Interviewer: The target is a YbaB/EbfC family DNA-binding protein from Nonomuraea: MRPSAELQELYDRLAAQAEQTAATLRSARTRLATIRGTGSEELAEATSDAHLRIVGLTLNPRAMRLGPQELARQIVQAVQAAQRDAERQAARVMEEVEARTASTSPPLDAGFVRERIDQLIDELDR

The starting nanobody, numbered sequentially, is: QVQLAESGGGLVQPGGSLRLSCSASGGNIFRYDMGWYRQAPGKQRELVASIKSIFSKKTNYADSVKGRFTISRDNVEKRVYLEMNNLKPEDTAVYYCNASRKGVQYWGQGTQVTVSS

Co-folded model of the target and the binder:
Amino acid sequence: MRPSAELQELYDRLAAQAEQTAATLRSARTRLATIRGTGSEELAEATSDAHLRIVGLTLNPRAMRLGPQELARQIVQAVQAAQRDAERQAARVMEEVEARTASTSPPLDAGFVRERIDQLIDELDR
Amino acid sequence: QVQLAESGGGLVQPGGSLRLSCSASGGNIFRYDMGWYRQAPGKQRELVASIKSIFSKKTNYADSVKGRFTISRDNVEKRVYLEMNNLKPEDTAVYYCNASRKGVQYWGQGTQVTVSS
């Protein structure tokens, strides 16, 4: 017996959905890997990646005139602002992933897609 | 290595509310699955609520607490919370914060929650 034309069309549609999902995951992985959150407090500026690691800290030369407690306060505030900015950017990426997977196909499992992205990004940290 | 410390436990009447807090030190928690477990006297430790790492943030709850308890996390402040509403005597237990990644787990010291008239 030969597969019906309806079965072939179903396979083609499922394959297209799978490719769209894979492309969405690849795009999200790249976008997450390139996130740089920035934050500043007066004389300090910090940059965070999507894993909340601080990848940059810049101090205005005038910061060396501050007492150690005030310098530390400005650095902590800049770092925390950078980390929250990175989180906001990552949240937008995840929201867009959910919207794409929901709007172009029946929900396969939005939780599955989000968990796959977390796993891929975690593996990049190696 | 991550060190966890729980707070916010206490004595409360049935129907009351408590908010447990877990503070992390010694490392970032953003890659860890975080959870709250509880252990009543003579019982095995059981999962109460869990929340996945930074991107997923998918939550899971024990059936006995669904709709009453809410887990949340703040990766910047390195804290995990458990909001407990409409508490019942059967919620009486020591509550433990947990951080888990690839089979490695860290536990806090626990905080006592007692629900009694």

Designer: None of these binders has been made or assayed; structures and binding effects alike are predictions.

Interviewer: In the binder's CDR3, Lys102 forms a salt bridge with target Asp122. Tell me if K102L compromises binding.

Designer: Yes, predicted binding is compromised. The variant cannot be placed reliably, but losing the charge pair is a likely cause.

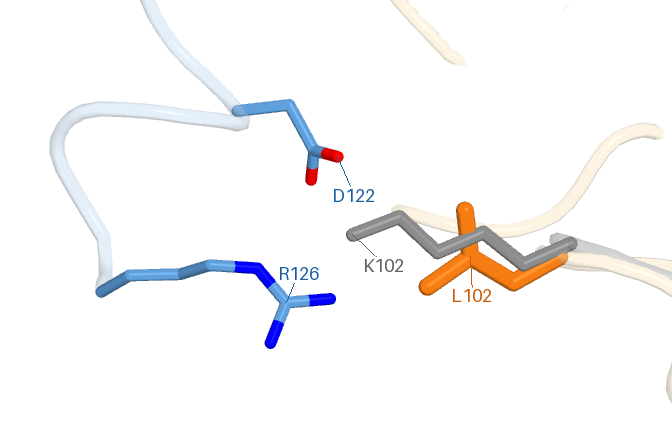
K102L laid onto the earlier pose, with the old side chain gray, the new one orange, and target Asp122 and Arg126 blue. Only one of the repeated predictions is pictured each time, with dashes for its possible hydrogen bonds; the discussion ignores those that don't recur across predictions.

Interviewer: Binder Phe30 rests against target His51, and binder Ser56 grazes target Arg114. Does F30Y with S56Q improve or worsen binding?

Designer: It improves predicted binding, and this design becomes the incumbent. Tyr30 keeps the packing and adds a hydrogen bond to His51, while the longer Gln56 lies against Arg114. Either could explain the gain.

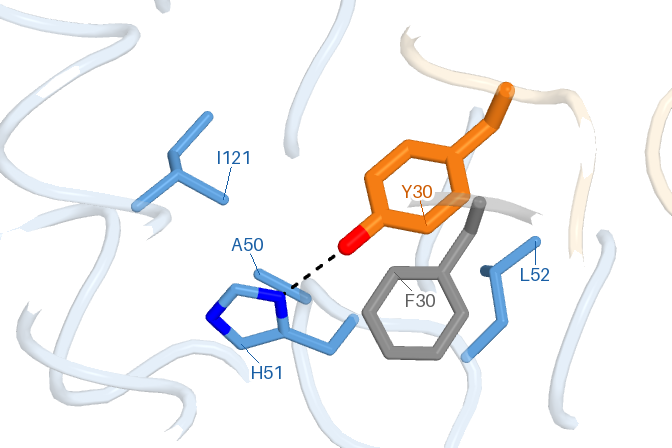
F30Y beside target Ala50, His51, Leu52 and Ile121.

Interviewer: In CDR1, Arg31 touches target Ile121 and pairs with Asp122 and Asp125. Relative to the incumbent, is R31I tighter or looser?

Designer: Looser, as modelled. Isoleucine keeps the Ile121 contact but cannot form salt bridges, suggesting that this acidic patch needs more than hydrophobic packing.

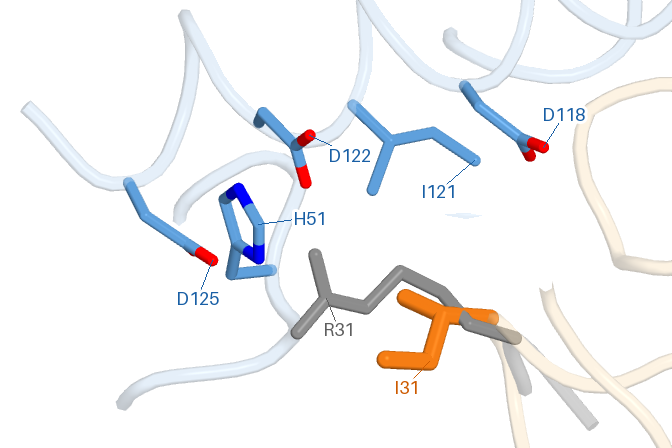
R31I with target Asp118, Ile121, Asp122 and Asp125.

Interviewer: Binder Asn28 brushes target His51. In CDR2, Phe55 contacts target Glu87, Ala90, Ala91, Met94 and Ile121, and binder Gln56 meets target Arg114. Do N28Q, F55Y and Q56S together make a weaker binder?

Designer: Stronger, in fact, by prediction, so all three carry forward. Tyr55 hydrogen-bonds to the target's Ala50 backbone while still lying against Ala90, Ala91 and Met94. Gln28 and Ser56 only skim target Leu52 and Glu98, respectively. The new hydroxyl plausibly helps, though its effect isn't isolated.

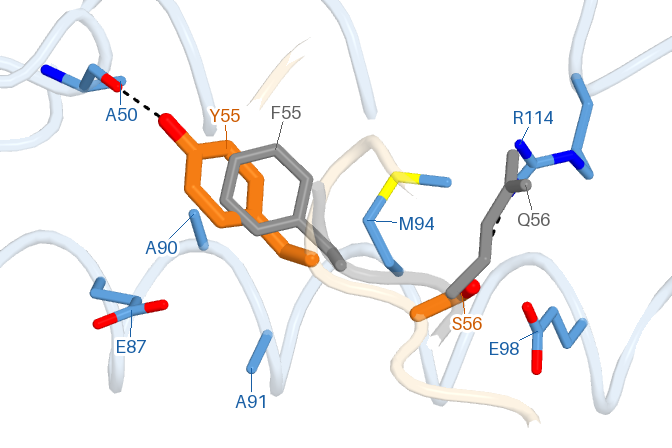
F55Y and Q56S among target Ala50, Ala90, Ala91, Met94, Glu98 and Arg114.

Interviewer: Binder Arg31 and Arg101 both pair with target Asp118 and Asp122; Arg31 also contacts target Ile121 and the Asp118 backbone. Binder Asp33 has no consistent partner. Explain how R31M, D33E and R101F together change binding.

Designer: They erode predicted binding severely, leaving no dependable pose. Removing two positive charges facing an acidic helix is the likely cause, though the substitutions can't be judged separately.

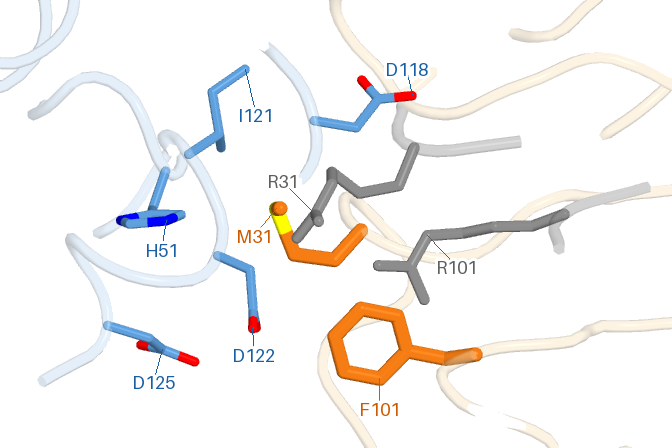
R31M and R101F near target Asp118, Ile121, Asp122 and Asp125.

Interviewer: Binder Ile54 lightly touches target Asp118 and Ile121, and binder Lys57 pairs with target Glu87. Does I54K with K57F gain or lose affinity?

Designer: It loses a great deal of predicted affinity, and its placement is uncertain. Giving up a salt bridge could hurt, as could putting a charge near hydrophobic Ile121.

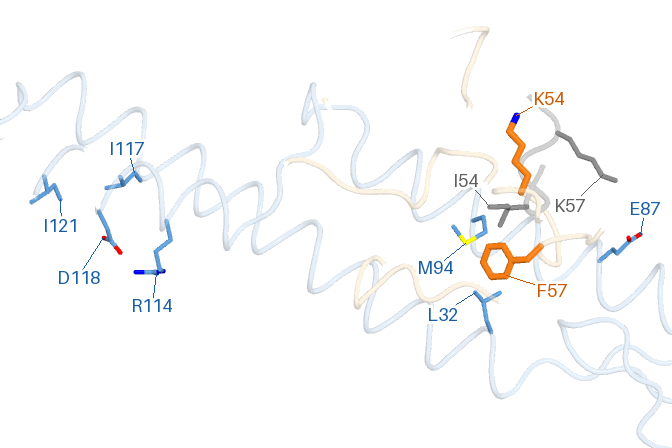
I54K and K57F with target Glu87, Met94, Asp118 and Ile121.

Interviewer: Ser53, in CDR2, makes no lasting target contact. Tell me if S53G compromises binding.

Designer: It doesn't; it strengthens computed binding and joins the incumbent. Gly53 just reaches target Arg114, while binder Tyr55 loses its contact with target Met94. Those contacts don't explain the gain; perhaps glycine lets the loop bend more comfortably.

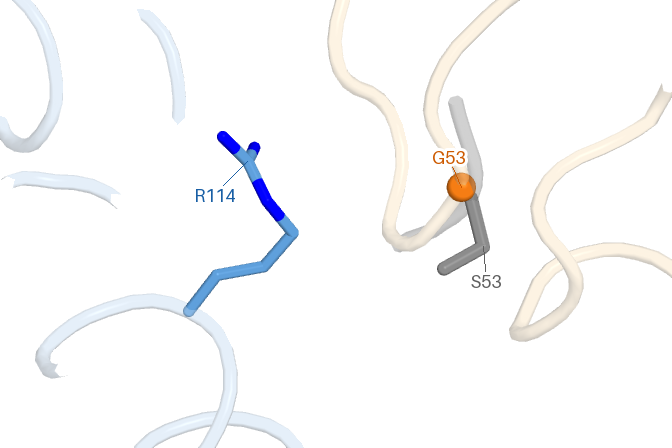
S53G beside target Arg114.

Interviewer: Ser100, in CDR3, also lacks a steady partner. Does S100K improve or worsen binding?

Designer: Neither; the prediction looks neutral, so serine stays. Lysine finds no partner either, which may be why it adds nothing.

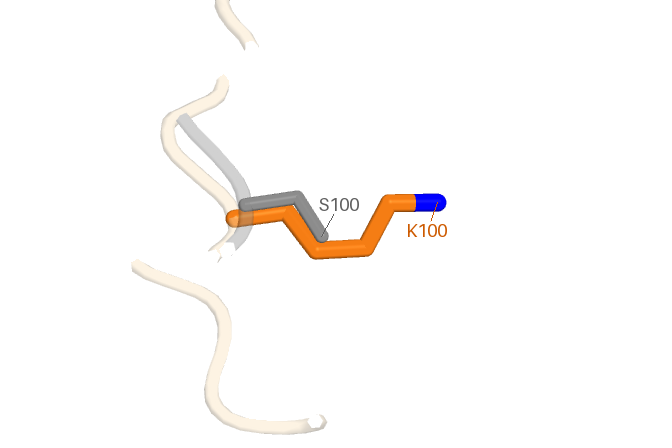
S100K, with no target residue close enough to draw.

Interviewer: Binder Lys52 lies against target Arg114. Binder Tyr55 bonds to the target's Ala50 backbone and contacts Glu87, Ala90 and Ala91. Is the design with K52Q and Y55M tighter or looser than the incumbent?

Designer: Looser, by prediction. Gln52 adds a hydrogen bond to Arg114. Met55 keeps the packing and reaches target Leu52, but lacks the backbone bond. That loss may be the cost, although both changed together.

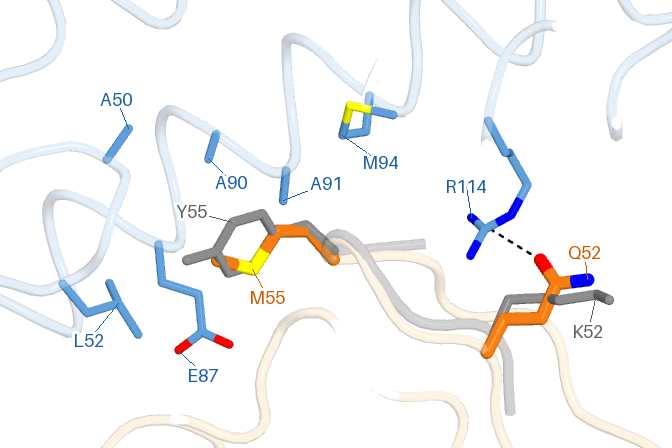
Y55M and K52Q with target Ala50, Leu52, Glu87, Ala90, Ala91 and Arg114.

Interviewer: Binder Lys52 and Gly53 adjoin target Arg114, while binder Ile54 now rests on target Met94 and Asp118. Would K52Q, G53D and I54D make a weaker binder?

Designer: Yes, a far weaker one is predicted. Gln52 grazes Arg114 and Asp53 forms a salt bridge with it, while binder Gln28 and Lys102 gain contacts with target Leu52 and Asp118, respectively. But Asp54 sits near target Glu87. That repulsion, lost hydrophobic packing and the loss of glycine may outweigh the additions.

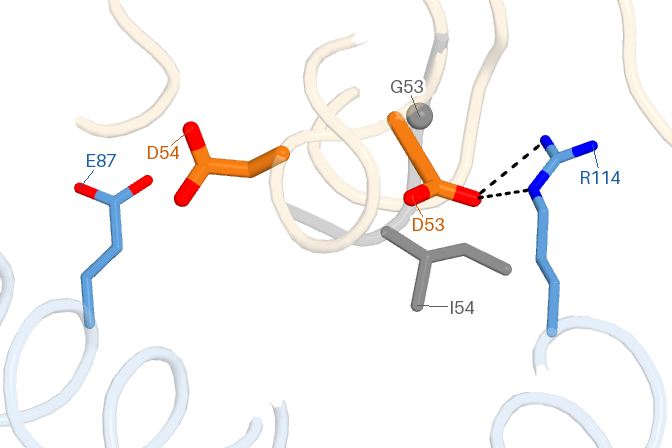
I54D and G53D near target Glu87 and Arg114, with the old binder laid onto the new pose.

Interviewer: Binder Gly53 only skims target Arg114. Explain how G53Q alone changes binding.

Designer: It sharply erodes modelled binding. Gln53 settles against target Ile121 and the pose shifts. Binder Arg31 trades target Asp118 for Asp125, and binder Lys52 leaves Arg114, although binder Ile54 and Tyr55 pick up target Glu87 and Met94. The incumbent's pose seems to have little room for a long side chain here.

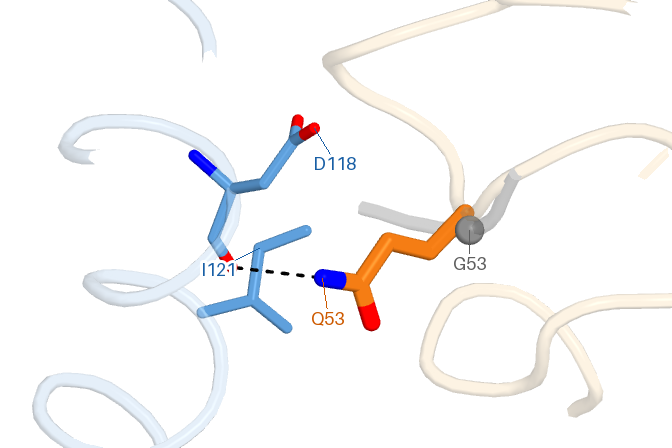
G53Q near target Asp118 and Ile121, with the old binder laid onto the new pose.

Interviewer: Lys58, in CDR2, leans on target Glu98. Does K58Y gain or lose affinity?

Designer: Neither; expected affinity is about the same, and lysine stays. Tyrosine also leans on Glu98, so either side chain apparently serves. Binder Lys52 loses its contact with target Arg114 at no evident cost.

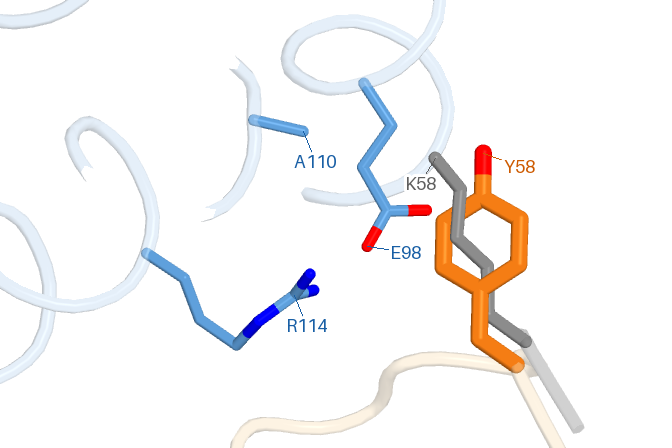
K58Y with target Glu98, Ala110 and Arg114.

Interviewer: Binder Gly53 brushes target Arg114, and binder Tyr55 spans the target's Ala50 backbone, Glu87, Ala90 and Ala91. Tell me if G53H with Y55F compromises binding.

Designer: Yes, predicted binding falls steeply. Both new rings contact target Ile121, and Phe55 meets Ala90 and Met94 without the backbone bond. Binder Arg31 again swaps target Asp118 for Asp125, and binder Lys52 leaves Arg114. The resemblance to G53Q suggests bulk at 53 is a problem, perhaps compounded by the missing hydroxyl.

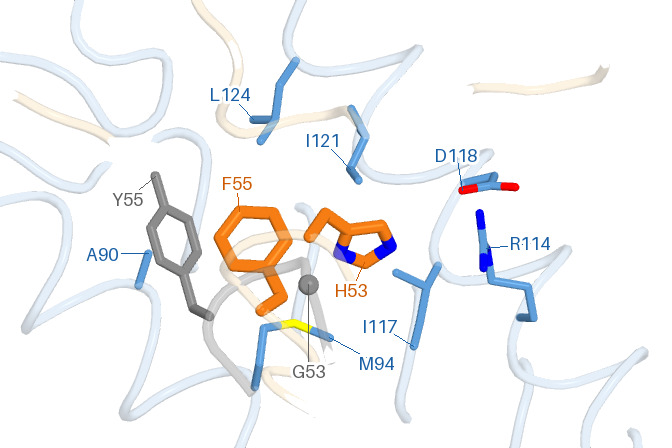
Y55F and G53H among target Ala90, Met94, Arg114 and Ile121.

Interviewer: The incumbent's Lys52 sits against target Arg114. Does K52I improve or worsen binding?

Designer: It improves predicted binding and is kept. Ile52 has no stable target contact itself. Binder Arg31 gains a backbone hydrogen bond with Arg114 and moves from target Asp118 to Asp125, while binder Ile54 exchanges target Met94 for Ile117. Removing a positive charge beside Arg114 may ease repulsion. K52Q removes it too, but appears only alongside other substitutions that could mask a benefit.

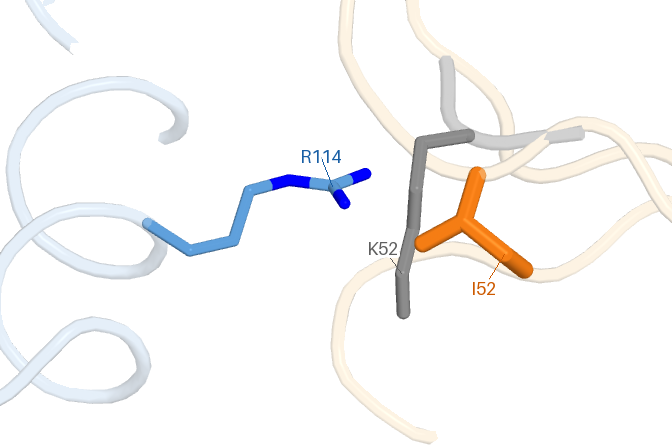
K52I beside target Arg114.

Interviewer: Binder Ser100 now just reaches target Arg114. Relative to the incumbent, is S100E tighter or looser?

Designer: Looser, as computed. Glu100 has no steady partner. Binder Arg101 loses its bond to the target's Asp118 backbone and binder Lys102 its packing there, though binder Arg31 regains Asp118. Since lysine is tolerated at 100, negative charge near the acidic helix seems a likelier problem than size.

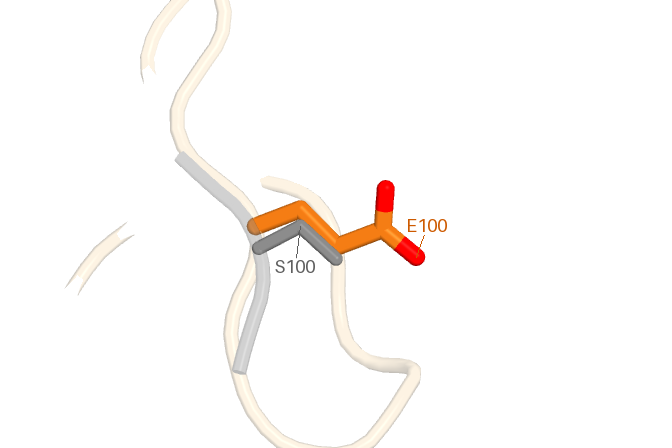
S100E, with no target residue near enough to show.

Interviewer: Which design comes out best overall?

Designer: The one carrying N28Q, F30Y, K52I, S53G and F55Y: QVQLAESGGGLVQPGGSLRLSCSASGGQIYRYDMGWYRQAPGKQRELVASIIGIYSKKTNYADSVKGRFTISRDNVEKRVYLEMNNLKPEDTAVYYCNASRKGVQYWGQGTQVTVSS

It is predicted to bind far better than the start, with a confidently modelled interface.

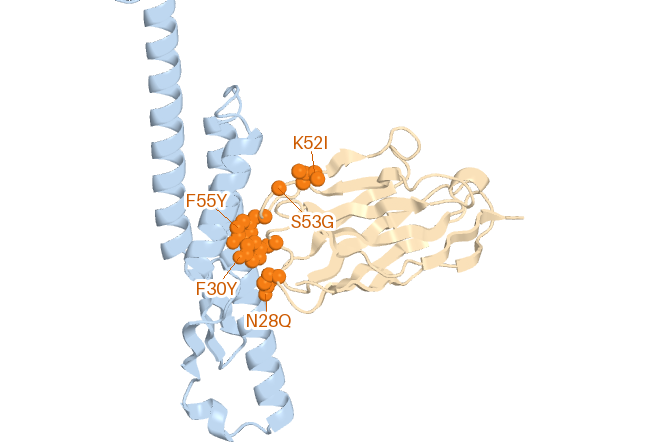
The whole final complex, with the target pale blue, the binder pale orange and side chains that differ from the start as orange spheres.

Interviewer: What does this target want from a binder?

Designer: The predictions favor positive side chains at binder positions 31, 101 and 102, facing target Asp118, Asp122 and Asp125. They favor tyrosines at 30 and 55, which combine packing with hydrogen bonds to target His51 and the Ala50 backbone. CDR2 fares best with isoleucine at 52, glycine at 53 and a hydrophobic residue at 54.

Other modelled contacts are never probed alone. Binder Asp33 pairs with target Arg114, and framework Asp74 and Glu77 with target Arg84. Binder Asn75 bonds to target Glu87, and binder Val76 rests on the same helix.

The predictions argue against stripping the positive charges at 31, 101 and 102, adding bulk at 53 or placing an acid at 100. Less certainly, they also disfavor a charge at 54 and losing the hydroxyl at 55.